A tyrosine, the only aromatic residue at the binding site, lay on a strand of the target, a GNAT family acetyltransferase from Streptococcus uberis. The binder was a 63-residue miniprotein that met it with two helices. Every structure and outcome here came from prediction, and nothing was measured at the bench.

Target sequence: MDIQRIREEDNADISVIIKASLEAVGLNIPGTAYTDPQLNDLFHYYQNQDRAAYFIALDNDKVIGGVGFGPVTDSICELQKCYVKASERNQGVGQELLKHVINEAKRNGFKYMYLESSHLLQEAIPFYEKNGFRSLNKPLPNQQNHHAMDIWMLKEISKSC

Starting binder: NEDDERQDKMAQKIIDVIKKIQKARKEAKEGGVDQSALLAALEKQLKALMEELMEFVEYLDSQ

This is the structural model for those sequences.
């Protein structure tokens, strides 16, 4: 399994994975990533932003998942669109993607990583808690207007270890 | 409860500062006005508030 920056040729495959993941839990609705206009061209969306990136997991040259980050402020970034193809789950792909994106966010000078999720994504809270994210009582300002998401978490990523 | 109310107040202060940062960045981009001093002050305030929130949340987890 290799993790690398998204290429233009990856756009269709990762869009399918993200949409299918949201459809599987009934989040194919407004106020989630499902209706994000950038979903059809994540390559250019991230290429055109400073201090933002999207990473693809490849298994034998096939896209099996992805994760990105983007700035909220100088010190706070947002983890974005972290999804693994259903047939590839529980094989450590999500863990490796998260490790990679946190390291890249740290290299970009961010001190905190914020995320939004849903109680309908039942594995999300325990996965992120295991990785040092803490639940918040309310959202930080949402650049993406994902008002249907109801879980908000925060991690301090600037720790040297 | 009191812990939830305290976290809500801390989070609201952070939200207010982030909104001021977003507004200042938009005005700098669209209006070409130099907002560097304002943004530096707001980011410093945000850093202090984030440290306070994370200390409180970590304290709650240790209970």

Initially, the binder's first helix lay along the target's Asn137 to Pro141 loop, while its second covered the target's Ile76, Leu154 and that tyrosine, Tyr112. Each design was compared with its parent, the best binder up to then. Below, replaced residues are always the binder's, and their partners the target's.

## Design 1

With Ala11 to Gly, Met54 to Glu, Glu58 to Ile and Asp61 to Glu built in, the target was predicted to find the binder a much looser partner. Met54 had packed against Tyr112 and Leu154, whereas glutamate gave this up and put negative charge near Glu156, a plausible cost. Ile58 traded a salt bridge with Lys159 for contact with Arg134, and Gly11 scarcely reached Lys138.

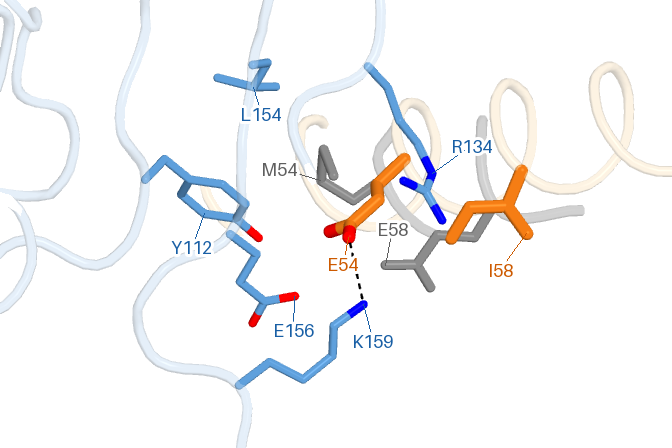
Met54 to Glu and Glu58 to Ile near target Tyr112, Arg134, Leu154, Glu156 and Lys159, with old side chains gray, new ones orange and target residues blue. The close-ups each come from a single predicted structure, whose polar contacts are dashed; some don't hold up in repeat predictions, and the text doesn't count them.

## Design 2

The variant with Arg25 to His, Glu43 to Arg, Leu46 to Ile and Glu58 to Asp was predicted to be strongly affinity-lowering. In the parent, Arg25 and Glu43 had engaged Asp74, and Leu46 had rested on Thr73 and Ile76. No reliable bound structure emerged, leaving the cause open.

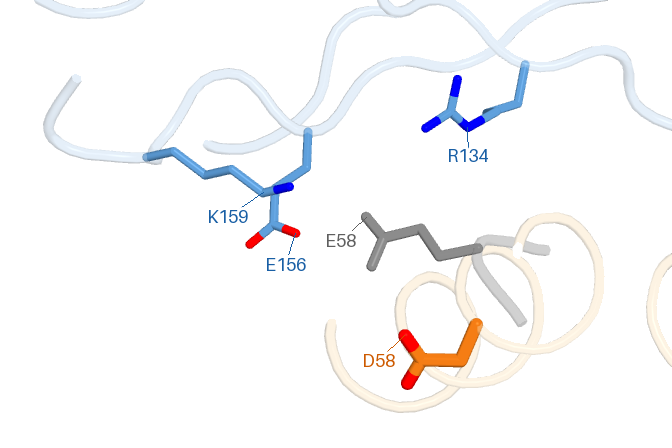
Glu58 to Asp, overlaid on the parent's pose, near target Arg134, Glu156 and Lys159.

## Design 3

For Asp4 to Gln and Glu43 to Arg, modelled binding deteriorated relative to the parent. Gln4 kept the backbone hydrogen bond to Asn137. Arg43 turned a like-charge encounter with Asp74 into a salt bridge, but the hydrogen bond to that residue's backbone went, as did binder Leu46's packing on Thr73 and Ile76. These losses may have outweighed the new charge pair.

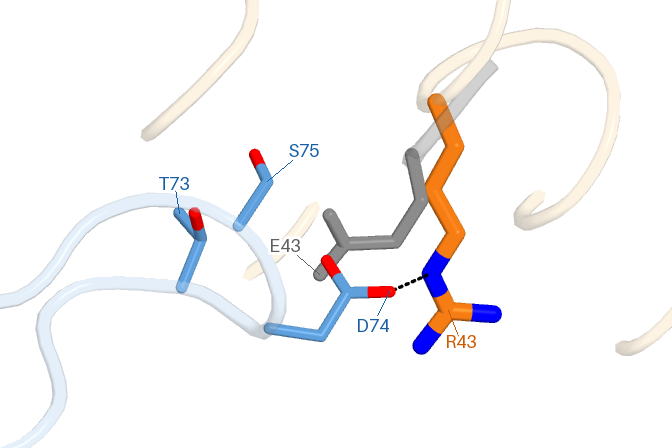
Glu43 to Arg beside target Thr73, Asp74 and Ser75.

## Design 4

Given Gln7 to Leu and Gln45 to Glu, the binder was expected to hold the target about as tightly as before. Leucine could not reproduce Gln7's hydrogen bonds to Asn137, and binder Asp4 lost its bond too, so these links appeared dispensable. Position 45 had no lasting contact either way.

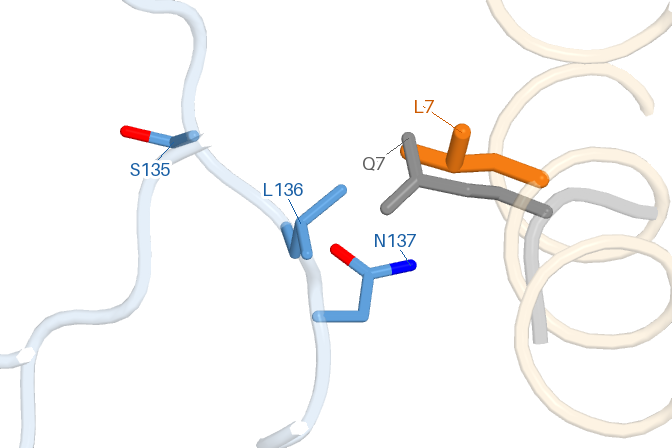
Gln7 to Leu beside target Ser135, Leu136 and Asn137.

## Design 5

Combining Asp8 to Leu, Gln22 to Asn, Met50 to Phe and Leu53 to Val sharply lowered predicted affinity. The variant could not be placed with confidence. Only Met50 had been well engaged, with Ile76, Tyr112 and Leu154, and a rigid ring may have fitted there less easily than flexible methionine.

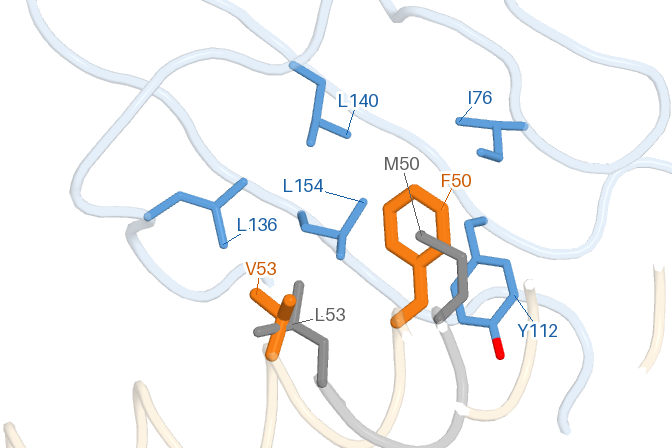
Met50 to Phe and Leu53 to Val among target Ile76, Tyr112, Leu136, Leu140 and Leu154.

## Design 6

After Arg25 to Leu, Glu51 to Leu, Glu58 to Arg and Asp61 to Glu, computed binding deteriorated greatly. The salt bridges from position 25 to Asp74 and from 58 to Lys159 vanished, while Glu61 kept the one to Arg134 and Leu51 stayed peripheral. Lost charge pairing was a possible cause, though no replacement was isolated.

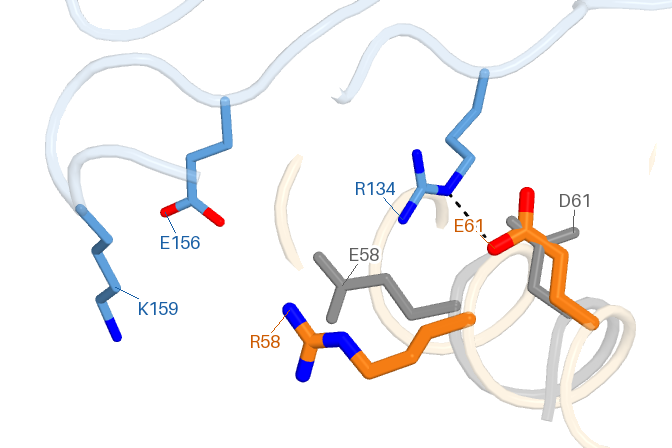
Glu58 to Arg and Asp61 to Glu near target Arg134, Glu156 and Lys159.

## Design 7

Asp4 to Asn with Glu51 to Leu left the binder an essentially unchanged partner in the prediction. Asn4 lost the backbone hydrogen bond to Asn137, and position 51 still only grazed Tyr112. Both positions seemed tolerant.

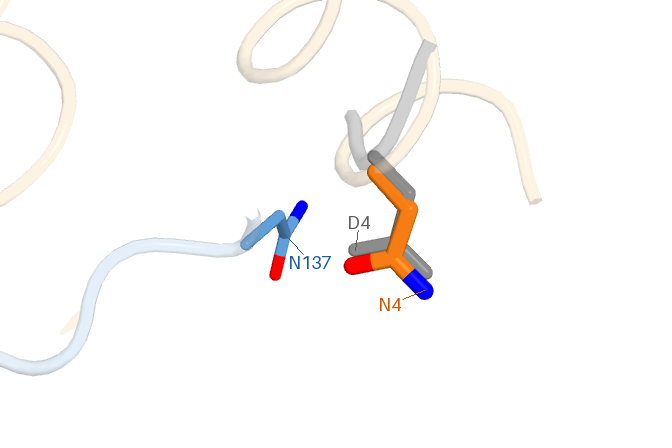
Asp4 to Asn beside target Asn137.

## Design 8

The variant carrying Ile15 to Met, Arg25 to Thr, Glu43 to Ile and Glu58 to Ala was modelled as strongly affinity-lowering. Met15 retained the loop packing and added Pro139, but the other new residues made no lasting contact, and binder Gln12 lost its hydrogen bond to Lys138. Leaving Asp74 without either partner may have been costly.

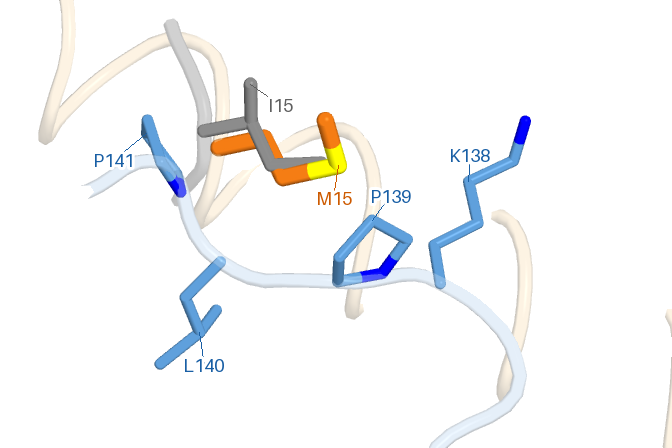
Ile15 to Met against target Lys138, Pro139, Leu140 and Pro141.

## Design 9

For Ile18 to Ser and Glu51 to Trp, predicted binding fell far below the parent's. No dependable pose was found. Ile18 had packed on Thr73, Leu140 and Pro141, a largely nonpolar surface that small, polar serine would cover poorly, although the bulky tryptophan could also have contributed.

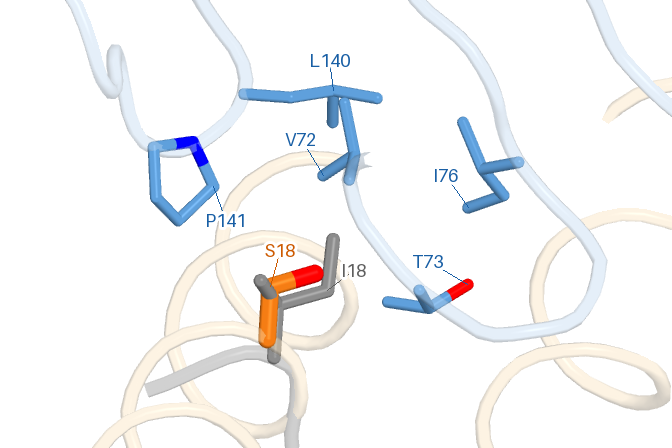
Ile18 to Ser, overlaid on the parent's pose, near target Val72, Thr73, Ile76, Leu140 and Pro141.

## Design 10

With Asp8 to Val, Arg25 to His, Leu46 to Asp and Met50 to Phe, the target was expected to find a far looser partner. The binder's placement was uncertain. In the parent's arrangement, Asp46 would have pressed a charge against Ile76, next to the ring at position 50, probably disturbing the hydrophobic centre.

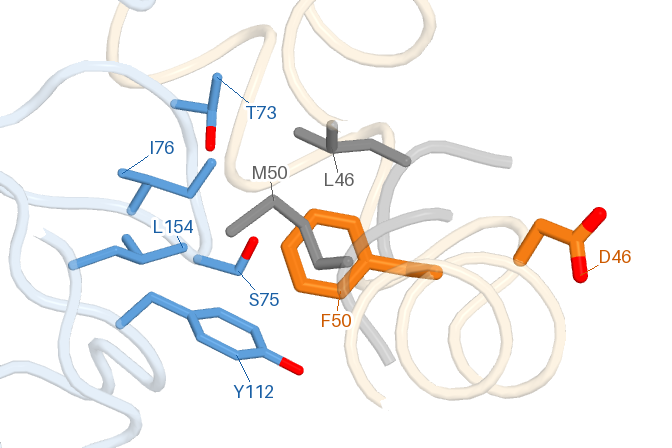
Leu46 to Asp and Met50 to Phe, overlaid on the parent's pose, near target Thr73, Ile76, Tyr112 and Leu154.

## Design 11

The set Ile15 to Thr, Arg25 to Glu, Glu43 to Arg and Glu51 to Lys was computed to be roughly affinity-preserving. Thr15 held only Pro141, and Lys51 stayed marginal. The charges around Asp74 swapped places, with Arg43 now forming the salt bridge. The contrast with design 3 suggested that this aspartate suited one neighbouring arginine better than two.

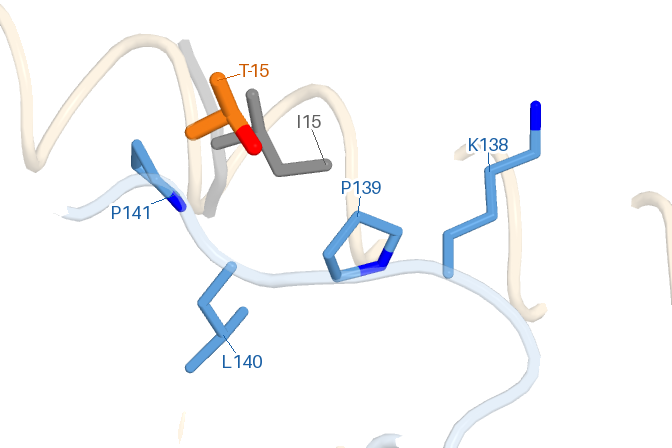
Ile15 to Thr against target Lys138, Pro139, Leu140 and Pro141.

## Design 12

With Ala11 to Thr and Val57 to Leu, modelled binding improved, and this design became the parent. Position 11 still packed on Lys138 and position 57 on Arg134, so the contacts alone did not explain the gain. Slightly larger side chains may have covered the nonpolar stems of those residues more fully.

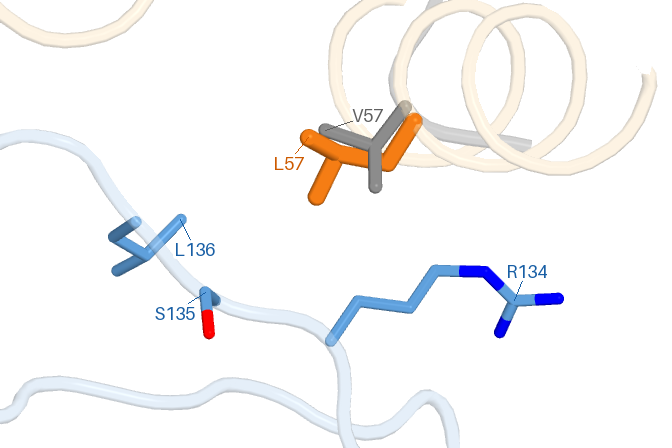
Val57 to Leu beside target Arg134, Ser135 and Leu136.

## Design 13

Given Ile14 to Val, Arg25 to Leu, Lys47 to His and Met54 to Ile, the binder was predicted to be about as tight a partner as its new parent. Ile54 kept nonpolar contact with Tyr112 and Leu154, and Val14 remained peripheral. Arg25's salt bridge to Asp74 was evidently not essential here, perhaps offset by a new hydrogen bond from His47 to Tyr112.

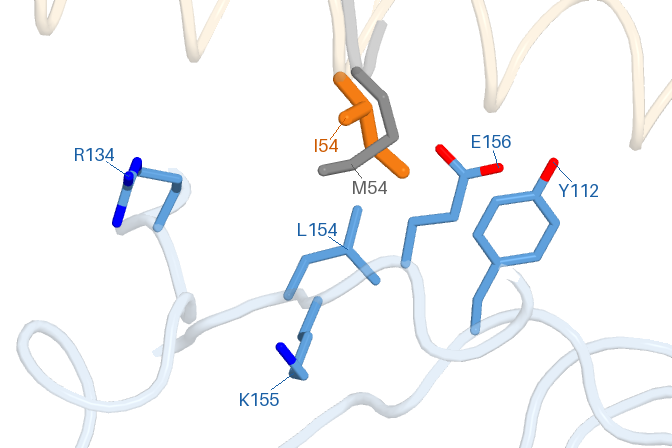
Met54 to Ile among target Tyr112, Arg134, Leu154, Lys155 and Glu156.

## Design 14

The variant with Lys47 to Pro, Met50 to Tyr, Leu57 to Pro and Glu58 to Arg showed a large drop in predicted affinity. Tyr50 gained a hydrogen bond to the backbone of Glu156 but left Ile76. Pro57 lost Arg134, which now faced the like charge of Arg58. Prolines also interrupt backbone hydrogen bonding and probably strained the second helix.

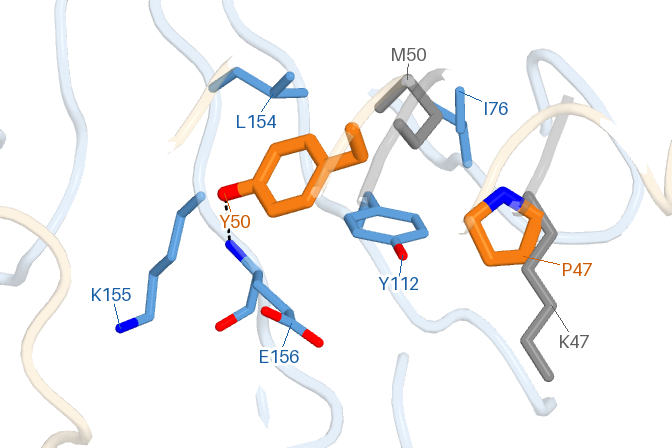
Met50 to Tyr and Lys47 to Pro near target Ile76, Tyr112, Leu154 and Glu156.

## Design 15

For Asp8 to Ser, Ile14 to Val, Lys47 to Glu and Asp61 to Ala, computed binding improved, and all were carried forward. Lys47 had only brushed Tyr112, whereas Glu47 packed on Ser75 and formed a salt bridge with Lys111. Ala61 gave up the salt bridge to Arg134, but binder Glu58 took it over. Ser8 exchanged a salt bridge to Lys138 for a hydrogen bond. The Lys111 pairing was a plausible, though unisolated, source of the gain.

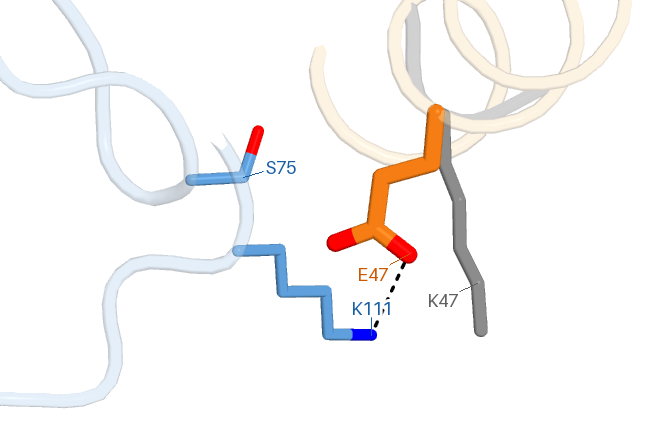
Lys47 to Glu beside target Ser75 and Lys111.

## Design 16

With Gln7 to Leu, Lys20 to Ala, Arg25 to Glu and Glu43 to Arg, the target was expected to find a comparable partner. Leu7 kept the packing on Leu136 and Asn137 without the hydrogen bond, and position 20 stayed clear of the target. Arg43 again took over Asp74 from Arg25, consistent with either position being able to supply the positive charge.

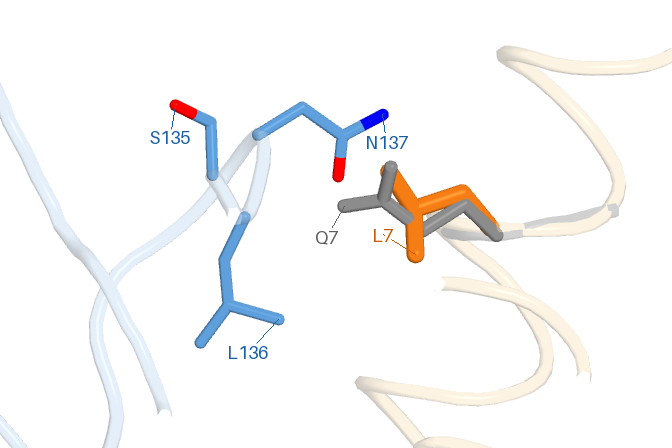
Gln7 to Leu against target Ser135, Leu136 and Asn137.

## Design 17

Ile15 to Val with Leu57 to Phe was modelled as broadly affinity-preserving. Val15 lost Lys138 but retained Leu140 and Pro141, while Phe57 covered Arg134 and Leu136 as leucine had. Both positions seemed to allow some variation in size.

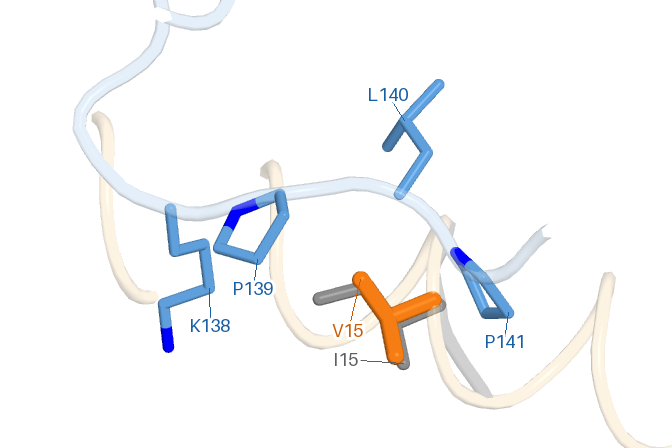
Ile15 to Val against target Lys138, Pro139, Leu140 and Pro141.

## Design 18

After Ser8 to Thr and Gln22 to Ile, predicted binding persisted much as before. The hydrogen bond from position 8 moved from Lys138 to Asn137, apparently an even trade, and position 22 still only skimmed Pro141 and Gln143.

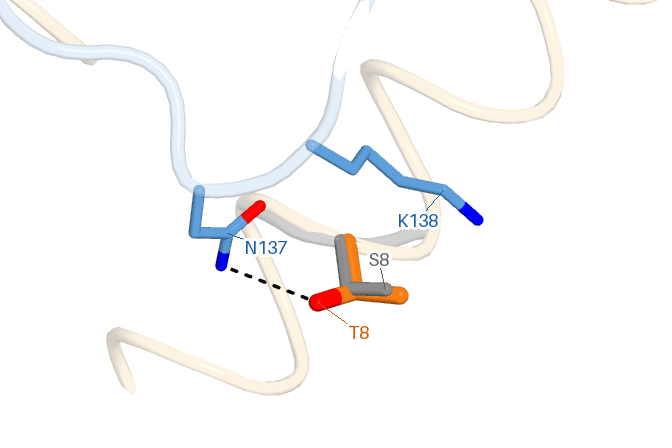
Ser8 to Thr beside target Asn137 and Lys138.

## What the target wanted

Design 15 was the best overall, with a confidently modelled interface and predicted binding far better than the start. It carried Ala11 to Thr and Val57 to Leu from design 12, plus Asp8 to Ser, Ile14 to Val, Lys47 to Glu and Asp61 to Ala.

Final binder: NEDDERQSKMTQKVIDVIKKIQKARKEAKEGGVDQSALLAALEKQLEALMEELMEFLEYLASQ

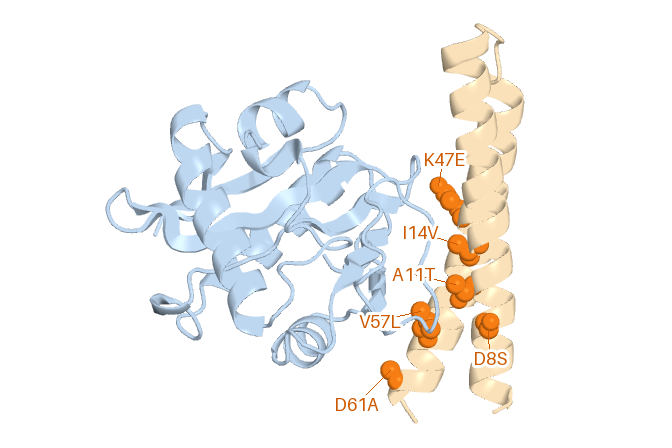
The whole final complex, with the target pale blue, the binder pale orange and side chains that differ from the start as orange spheres.

The predictions favored a nonpolar centre, with binder Leu46, Met50 and methionine or isoleucine at 54 over the target's Ile76, Tyr112 and Leu154. They also favored binder Ile18 and a branched residue at 15 against the target's Leu140 and Pro141, threonine at 11 on Lys138, and leucine or phenylalanine at 57 on Arg134 and Leu136.

Around that centre, the preferred binder had glutamates at 47 and 58 facing the target's Lys111 and Arg134, and one arginine, at 25 or 43, near Asp74. Binder positions 4, 7 and 22 were forgiving. Replacements to avoid, though seen only in combinations, were acids at 46 or 54, aromatic rings at 50, serine at 18, arginine at 58 and prolines within the second helix.